Student: What surface does the binder cover on this target, a zinc-finger domain-containing protein from Pseudonocardiaceae? The binder is an antibody Fv, with each chain numbered sequentially.

The target: MGPFRWQQAEGRRHAYHVEKTATPHPGIAFAALCGAEVTPEERDFIELSGWWHDPTCWSCDREWRVRAGFPDHDIPPLPKA

The starting Fv: VH: QVQLQQPGTDLVKPGASVKLSCKASGYIIDDEYFHWVKQRPGQGLEWIGNIFPLSGKVNQNEKFKNKATLTVDKSSSTAYMHLSSLTSEDSAVYYCAIGLGQYIYWGQGTTLTVSS VL: DIVMTQSQKFMSTSVGDRVSVTCKASQNIGNSLAWYQQKPGQSPKALIYSATYRLSGVPDRFTGSGSGTDFTLTISDVQSEDLTEYFCEQSKQNPPTFGGGTKLEIK

Predicted structure:
């Protein structure tokens, strides 16, 4: 179970595999756990000590929890249409 | 299940120091900041600072830089806050909190009473 | 520091009513605002972040609105469990800061 990290990109916080994804850099797309390819910008690397700047990508959170071995009751359900 | 465990109360004398703990359980956490928040009755919430367990990086409210020292023990998933030179103004509930994905988890808080 | 002001410390309402809690920032914070609920003897619970984005598990009757300096948490069809305290928090710049709180009470 490799480590996972979170990166803001395109208005959402996305998760990625540290070992399978190059360290995110402004202007360079990376593959998120949700299956999207997202490109961060320089604003996405400004670190503030607040909780959140952008909403968490639901699919990334769910996929992260599945791969990290969370019990079923800690895994968010799929969004309904 | 994800939990942050804090001792319920602590009673200390003025001038002493105290080390408050916040133990994460339910899985190993190394990719999110542990935050500390102070709440006095009638005075609301104040952010003290945070610490990133993987690196030990600390971000701290300047108001608390000479009062609070944040550390973490990665092997036990426990964050610590050391408060020094205690006065009655340090009497408060102290919470730890962590964001995991789209959720925020809070400890139940430690009520610190500074009294002679 | 950015000062967050909740001008009403107490608001009276009834079950089934619609109530709006307001929060004003001392400078423009864009959408970097969160709303928290806190019941007596409990830790805060996040309801809304980014001014309007409802967290998972938060009932639809909670709606956040506003941007810049003026923000509102609206509770439609107030339930008895909603009669508690609400805080806003800005995360635009360090340190993050909180409003003083608004307690909703039964009329």
């Amino acid at each position: 179970m490799g480590p996972f990290r979170w990166q803001q990109a395109e208005g959402r916080r996305h998760a990625y595999h540290v070992e399978k994804t190059a360290t995110p850099h402004p202007g360079i797309a990376f593959a998120a756990l949700c299956g999207a390819e997202v490109t961060p910008e320089e604003r996405d690397f400004i670190e503030l000590s607040g909780w959140w700047h952008d909403p968490t990508c639901w699919s990334c959170d769910r996929e992260w929890r599945v791969r990290a071995g969370f019990p079923d009751h800690d895994i968010p359900p799929l969004p309904k249409a | 299940q994800v939990q942050l465990q804090q001792p319920g109360t602590d009673l200390v004398k003025p001038g002493a120091s105290v080390k408050l703990s916040c133990k994460a359980s339910g899985y190993i956490i190394d990719d999110e900041y542990f935050h500390w928040v102070k709440q006095r009755p009638g005075q609301g919430l104040e952010w003290i600072g945070n610490i990133f367990p993987l690196s030990g990086k600390v971000n701290q409210n300047e108001k608390f830089k000479n009062k609070a020292t944040l550390t973490v023990d990665k092997s036990s998933s426990t964050a610590y806050m050391h408060l020094s030179s205690l006065t009655s103004e340090d009497s408060a509930v102290y919470y730890c909190a962590i964001g995991l994905g789209q959720y925020i988890y809070w400890g139940q808080g430690t009520t610190l009473t500074v009294s002679s | 520091d950015i000062v967050m002001t909740q001008s009403q410390k107490f608001m009276s309402t009834s079950v089934g009513d619609r109530v709006s809690v307001t929060c004003k920032a001392s400078q423009n914070i864009g959408n970097s605002l969160a709303w928290y609920q806190q019941k007596p003897g409990q830790s805060p619970k996040a309801l809304i972040y980014s001014a309007t984005y409802r967290l998972s598990g938060v009932p639809d009757r909670f709606t956040g609105s506003g941007s810049g300096t003026d923000f509102t948490l609206t509770i439609s069809d107030v339930q008895s469990e909603d009669l508690t305290e609400y805080f806003c928090e800005q995360s635009k710049q360090n340190p993050p800061t909180f409003g003083g709180g608004t307690k909703l009470e039964i009329k």

Tutor: It covers the target loop bearing Trp51 and Trp52, the helix around Asp61 and Arg65, and strands carrying Arg5 and Arg13. All structures and binding effects here are computed, not measured. Residues marked VH or VL are the binder's; unmarked ones are the target's.

Student: The first design combines VL p.Tyr49Asn, p.Tyr53Trp and p.Lys92Trp. What happens?

Tutor: Computed binding is essentially unchanged, so the start remains the incumbent, our best so far. VL Asn49 still meets Trp52 but loses Pro55 and a hydrogen bond to Thr56's backbone. In CDR-L2, VL Trp53 trades Pro55 for Arg12, while VL Trp92 only grazes Leu48, as lysine does.

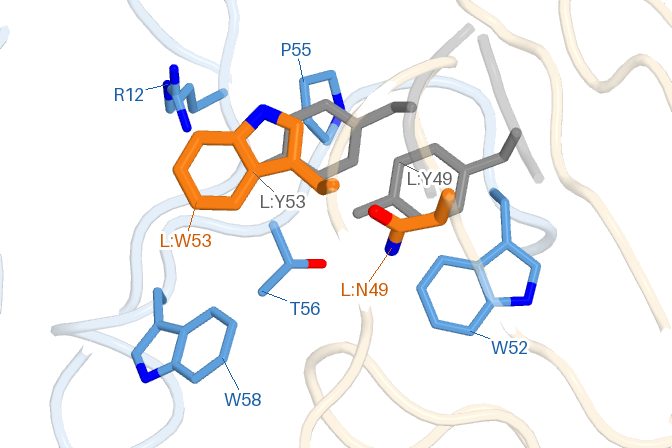
VL p.Tyr49Asn and p.Tyr53Trp near Arg12, Trp52 and Pro55, with old side chains gray, new ones orange and target residues blue. Dashes in these pictures mark polar contacts in a single prediction; the text goes by what most predictions agree on, which may be fewer bonds.

Student: What about VH p.Asp31Asn, p.Glu32Pro and p.Tyr103Ser?

Tutor: The modelled interface deteriorates, and the Fv cannot be placed reliably. The mutations remove CDR-H1 acids that pair with Arg5 and Arg13, and a CDR-H3 ring lying against Arg65 and Pro76. Any of these losses could matter.

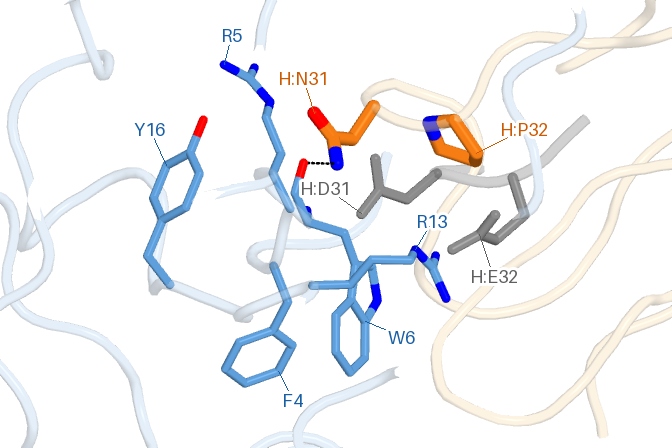
VH p.Asp31Asn and p.Glu32Pro with Arg5, Trp6 and Arg13.

Student: And VH p.Asp31Asn, p.Glu32Asn and p.Gln102Arg?

Tutor: Computed binding goes down sharply, with no trustworthy arrangement to inspect. The same acids go, along with VH Gln102, which hydrogen-bonds to Asp61 from CDR-H3. Arginine might seem a natural partner for aspartate, but it does not rescue this combination.

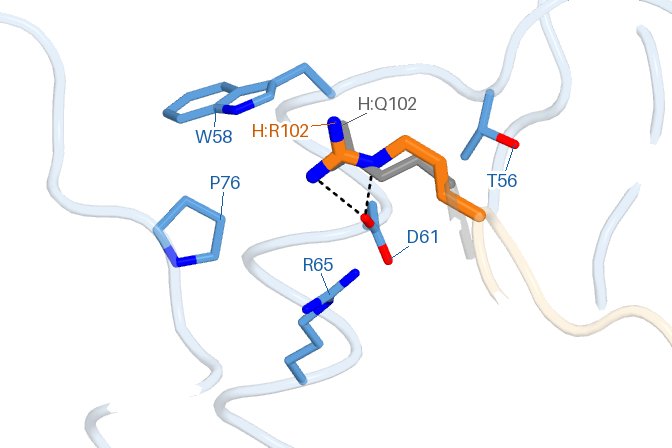
VH p.Gln102Arg with Thr56, Trp58 and Asp61.

Student: How do VH p.His35Arg and p.Gly99Arg fare with VL p.Lys92Asn?

Tutor: The modelled interface improves, making this the incumbent. VH Arg35 keeps histidine's contact with Trp51 and reaches Ser49's backbone. Where glycine makes no lasting contact, VH Arg99 lies against Trp51 and Arg13 and hydrogen-bonds to Trp51's backbone. Arginine's flat, hydrogen-donating tip suits aromatic rings and backbone carbonyls, which may outweigh repulsion from Arg13. VL Asn92 remains peripheral.

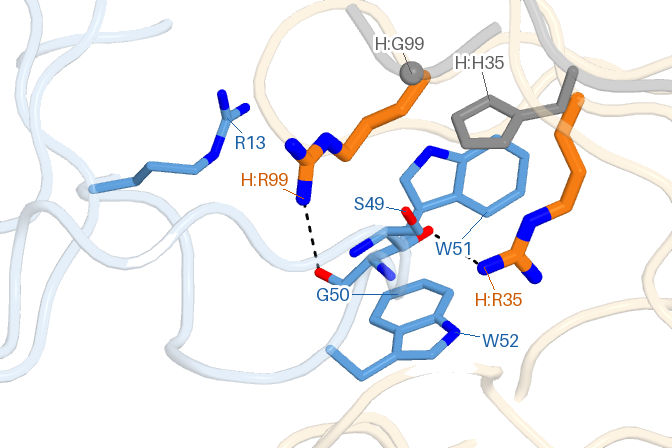
VH p.His35Arg and p.Gly99Arg with Arg13, Ser49 and Trp51.

Student: Then VH p.Asp31Asn, p.Arg99Glu, p.Gln102Arg and p.Tyr103Ala?

Tutor: That set is computed to be unfavorable. VH Glu99 forms a salt bridge with Arg13 and bonds to His53, but gives up Trp51. VH Arg102 loses the hydrogen bonds to Asp61, and VH Ala103 hardly reaches Arg65. Matching charges apparently cannot offset the combined losses.

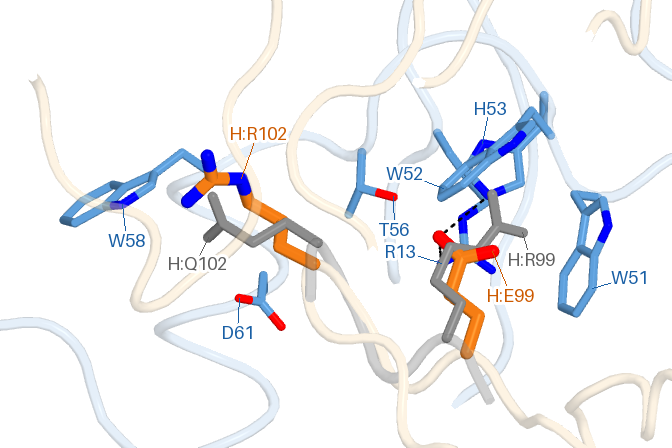
VH p.Gln102Arg and p.Arg99Glu with Arg13, Trp51, His53 and Asp61.

Student: What follows from VH p.Ile29Tyr, p.Gly101Gln and p.Gln102Gly?

Tutor: They are predicted to impair binding severely, leaving the Fv's position uncertain. In the incumbent, VH Gly101 bonds through its backbone to Arg13 and Thr56, so a side chain may crowd that close approach. Glycine at VH 102 also removes the amide that engages Asp61.

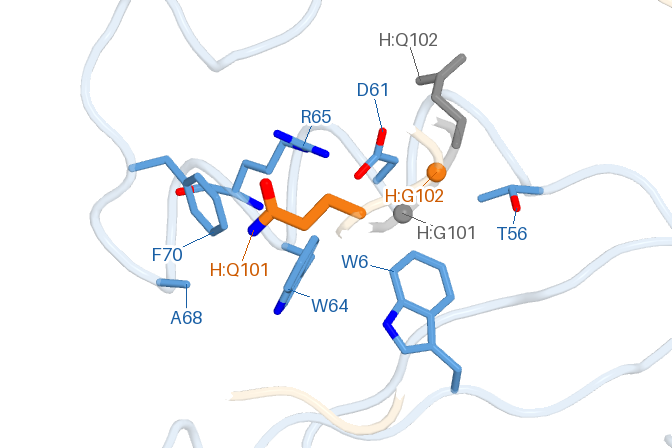
VH p.Gly101Gln and p.Gln102Gly overlaid on the incumbent's pose, with Thr56, Asp61 and Arg65.

Student: Consider VH p.Ile98Glu and p.Gln102Lys with VL p.Ser32Asn and p.Ser50Tyr.

Tutor: The modelled interface deteriorates greatly. VH Lys102 keeps the backbone bond to Asp61 but loses the side-chain one, and VL Asn32 drops serine's hydrogen bonds to His53. VL Tyr50 extends its contact from Pro55 to His53 and Asp54, seemingly without compensating. VH Glu98 brings charge but scarcely meets Trp51.

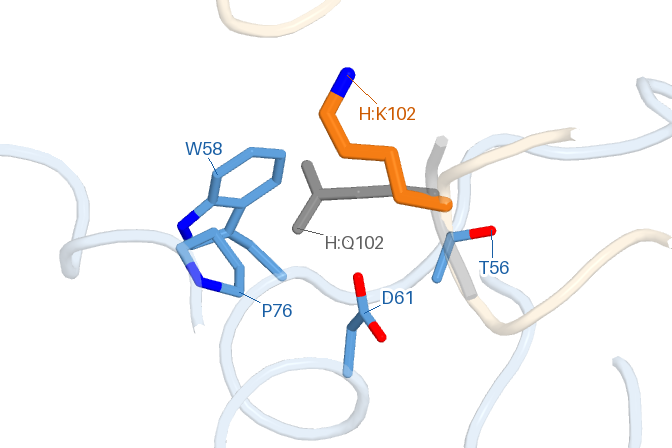
VH p.Gln102Lys with Thr56, Trp58 and Asp61.

Student: And VH p.Arg99Gly and p.Gln102Tyr with VL p.Asn92Tyr?

Tutor: Computed binding goes down a long way. Returning VH 99 to glycine surrenders the close fit against Trp51 and Arg13. VH Tyr102 rests against the helix without glutamine's side-chain bond to Asp61, and VL Tyr92 finds no partner. VL Ala34 and VL Tyr36 also lose Trp52.

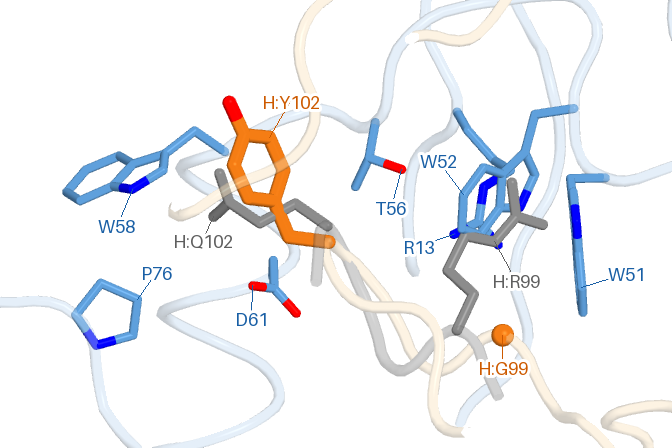
VH p.Gln102Tyr and p.Arg99Gly with Arg13, Trp51 and Asp61.

Student: What of VH p.Asp31Asn, p.Glu32Ser, p.Gln102Arg and p.Tyr103Ala?

Tutor: This design is predicted to impair binding. VH Asn31 preserves aspartate's contacts, but VH Ser32 loses the salt bridge to Arg13. VH Arg102 again lacks the side-chain bond to Asp61, and VH Ala103 abandons Pro76. VH Arg99 is intact this time, so the remaining mutations suffice to do harm.

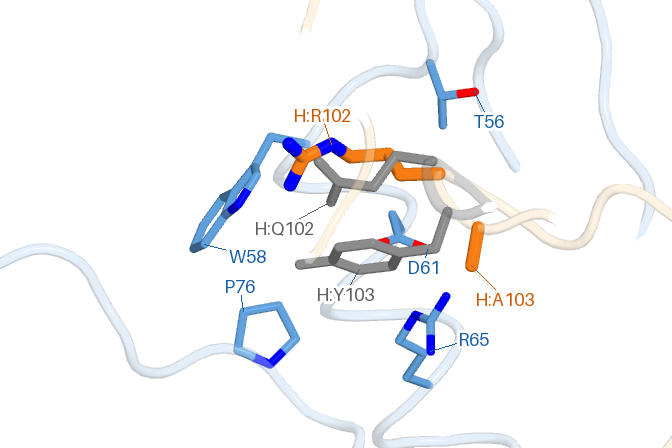
VH p.Gln102Arg and p.Tyr103Ala with Asp61, Arg65 and Pro76.

Student: How about VH p.Tyr33Thr and p.Leu100Ile with VL p.Glu89Asp?

Tutor: Computed binding goes down. VH Ile100 retains leucine's contacts with Trp64 and Arg65, so the shortened side chains are likelier causes. VH Thr33 loses tyrosine's hydrogen bonds to Ser49 and Trp51, and VL Asp89, one carbon shorter than glutamate, no longer reaches Trp52.

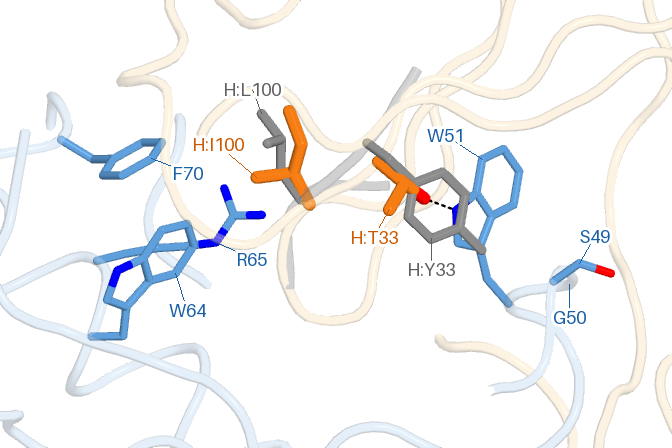
VH p.Leu100Ile and p.Tyr33Thr with Ser49, Trp51, Trp64 and Arg65.

Student: Next, VH p.Ile29Pro, p.Tyr33Glu and p.Phe52Asn with VL p.Thr52Ser?

Tutor: The combination is computed to be favorable and becomes the incumbent. VH Glu33 gives up the ring's contacts but still hydrogen-bonds to Trp51, whose indole NH suits a carboxylate. VH Pro29 brushes Met1 and may reshape CDR-H1: VH Asp30 gains Gly2 and Phe4, while VH Glu32 loses Arg13. Neither VH Asn52 nor VL Ser52 holds a target contact, and no mutation can be credited alone.

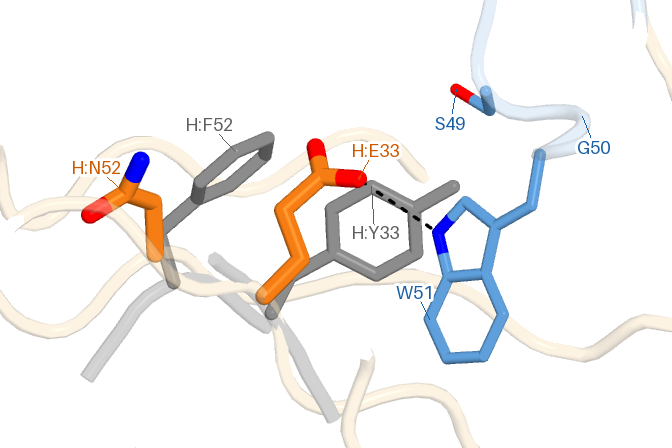
VH p.Tyr33Glu and p.Phe52Asn with Ser49, Gly50 and Trp51.

Student: What do VH p.Arg35Gly, p.Leu100Asn and p.Gly101Asp do?

Tutor: They are computed to be highly unfavorable, and no dependable complex emerges. The design removes the arginine beside Trp51, puts a polar group where leucine meets Trp64, and adds an acid where glycine's backbone approaches the target. Each is a plausible cost.

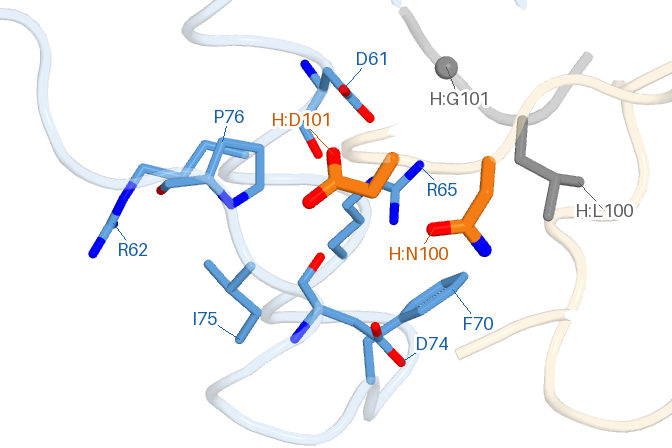
VH p.Gly101Asp and p.Leu100Asn overlaid on the incumbent's pose, with Asp61, Arg65 and Phe70.

Student: And VH p.Lys57His, p.Leu100Trp and p.Gly101Tyr with VL p.Gln93Met?

Tutor: The modelled interface deteriorates drastically, again without a credible placement. Large rings may not fit where VH Leu100 and VH Gly101 sit close to the target. Histidine, usually neutral, is also a poor substitute for the CDR-H2 lysine paired with Glu47.

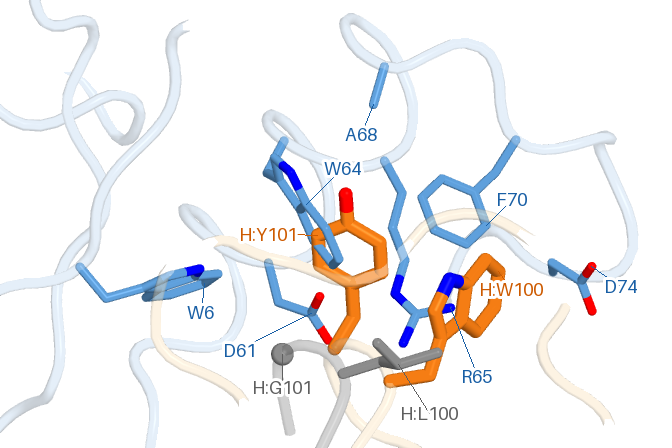
VH p.Gly101Tyr and p.Leu100Trp overlaid on the incumbent's pose, with Trp6, Trp64 and Arg65.

Student: Now VH p.Glu32Asn, p.Gly56Asp and p.Ile98Leu with VL p.Leu55Lys?

Tutor: Computed binding goes up, and this takes over as incumbent. The mutated sites explain little: VL Lys55 lies against Trp52 as leucine does, VH Leu98 still only skims Trp51, and the others make no lasting contact. The gain may be indirect, since VH Gln1 now bonds to His73 and VH Tyr27 meets Gly69 and Pro71, though VH Gly101 loses its bond to Thr56.

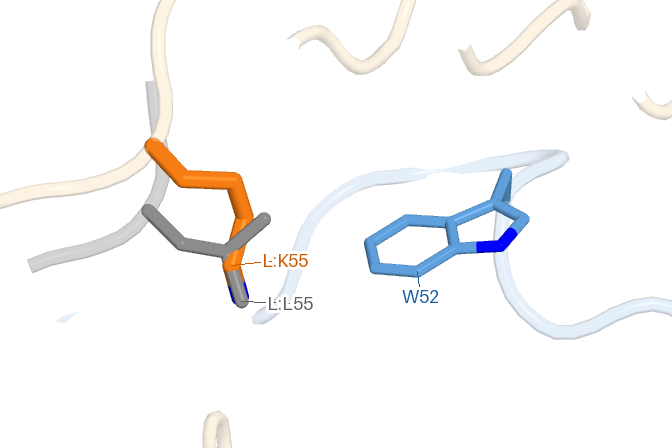
VL p.Leu55Lys with Trp52.

Student: What comes of VH p.Asn50Tyr and p.Leu98Phe with VL p.Asn92Leu?

Tutor: These are predicted to impair binding greatly. In CDR-H2, VH Tyr50 exchanges a hydrogen bond to Ser49's backbone for contact with Leu48, while VH Phe98 and VL Leu92 engage nothing. The Fv shifts, perhaps pushed by the added bulk, and loses bonds to His73 and Ala68.

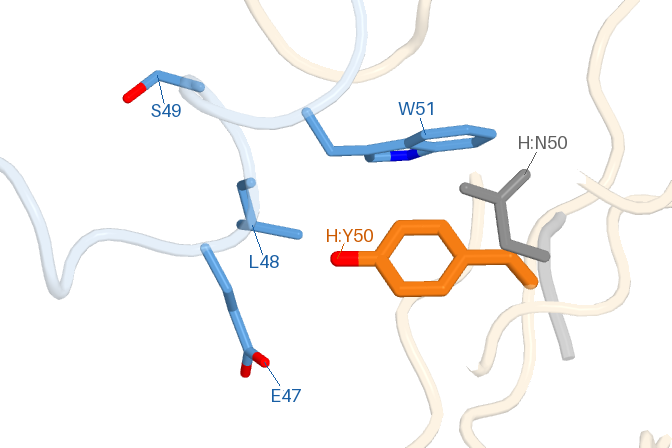
VH p.Asn50Tyr with Leu48, Ser49 and Trp51.

Student: And VL p.Ser32Thr, p.Lys55Ser, p.Glu89Leu and p.Ser91Tyr?

Tutor: Computed binding goes down steeply. In CDR-L3, little VL Ser91 nestles against the target loop, bonding to the backbone of Trp51 and Trp52. Tyrosine makes only glancing contact, probably because it cannot fit. VL Ser55 and VL Leu89 both let go of Trp52, and VL Thr32 loses His53.

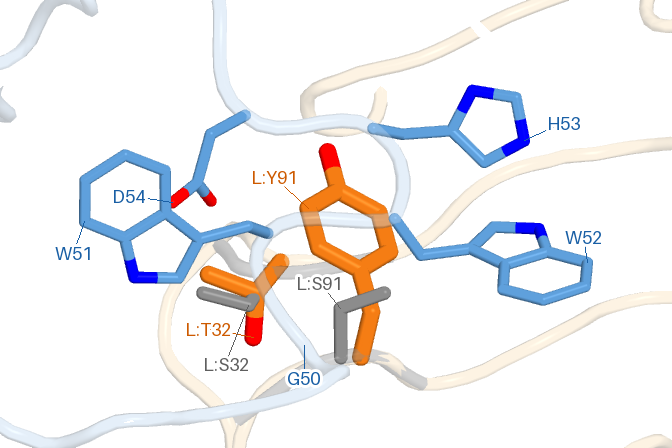
VL p.Ser91Tyr and p.Ser32Thr with Trp51, Trp52 and His53.

Student: How do VH p.Glu33Tyr, p.Ser55Asn and p.Arg99Ala fare with VL p.Lys55Leu?

Tutor: Together they are computed to be strongly unfavorable. VH Ala99 loses Trp51 and Arg13, VH Tyr33 bonds to Glu47 instead of Trp51, and VL Leu55 misses Trp52. That tyrosine and leucine both occur in earlier incumbents, so losing the arginine is a likely, though unisolated, cause.

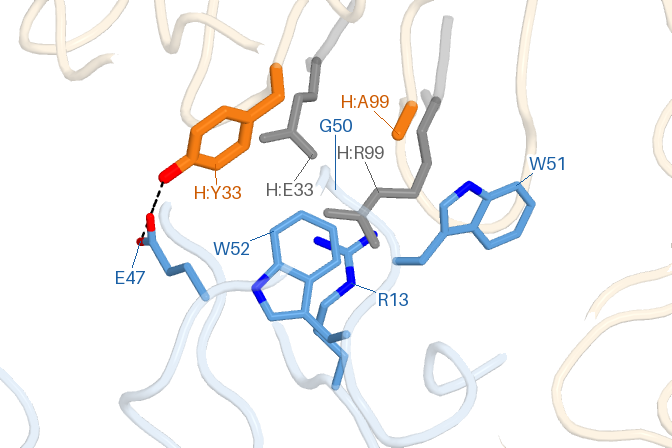
VH p.Arg99Ala and p.Glu33Tyr with Arg13, Glu47 and Trp51.

Student: What about VH p.Arg35Gln with VL p.Ser32Val and p.Ser91Gln?

Tutor: The modelled interface deteriorates substantially. VH Gln35 still touches Trp51 but no longer bonds to Ser49. VL Gln91 keeps the bond to Trp52's backbone while losing that to Trp51's, and VL Val32 retains His53. Touching the loop seems insufficient without those backbone bonds.

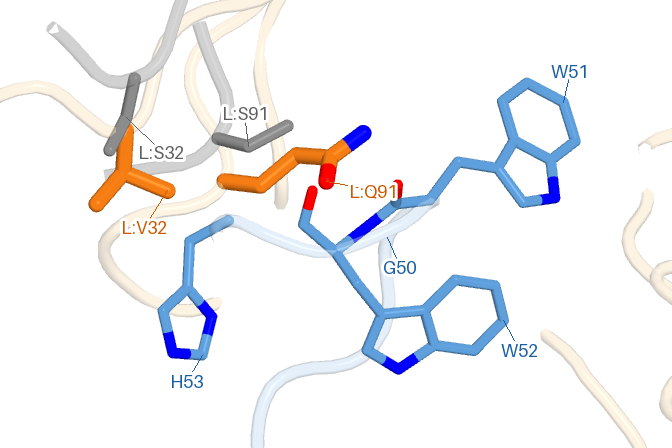
VL p.Ser91Gln and p.Ser32Val with Gly50, Trp51, Trp52 and His53.

Student: Which design is best overall?

Tutor: The incumbent, which is predicted to improve binding greatly over the start, with a confidently modelled interface. It carries VH p.Ile29Pro, p.Glu32Asn, p.Tyr33Glu, p.His35Arg, p.Phe52Asn, p.Gly56Asp, p.Ile98Leu and p.Gly99Arg, plus VL p.Thr52Ser, p.Leu55Lys and p.Lys92Asn.

Its sequences: VH: QVQLQQPGTDLVKPGASVKLSCKASGYIPDDNEFRWVKQRPGQGLEWIGNINPLSDKVNQNEKFKNKATLTVDKSSSTAYMHLSSLTSEDSAVYYCALRLGQYIYWGQGTTLTVSS VL: DIVMTQSQKFMSTSVGDRVSVTCKASQNIGNSLAWYQQKPGQSPKALIYSASYRKSGVPDRFTGSGSGTDFTLTISDVQSEDLTEYFCEQSNQNPPTFGGGTKLEIK

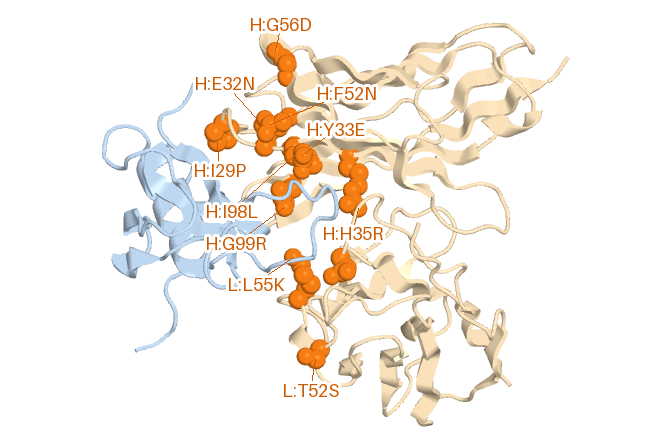
The final complex, with the target pale blue, the binder pale orange and side chains differing from the start as orange spheres.

Student: So what does this target want?

Tutor: The predictions favor enclosing the loop from Ser49 to His53 and hydrogen-bonding to its backbone. That means arginines at VH 35 and 99 against Trp51, glutamates long enough to reach the tryptophans from VH 33 and VL 89, and compact polar residues at VH 50 and VL 91. Toward the helix, they favor an aliphatic residue at VH 100, glycine at VH 101, glutamine at VH 102 for Asp61 and tyrosine at VH 103 for Arg65.

They disfavor bulk at VH 50, VH 101 and VL 91, shortening side chains that reach the tryptophans, and choosing residues by opposite charge alone. Because the mutations come in groups, each single-position preference remains an inference.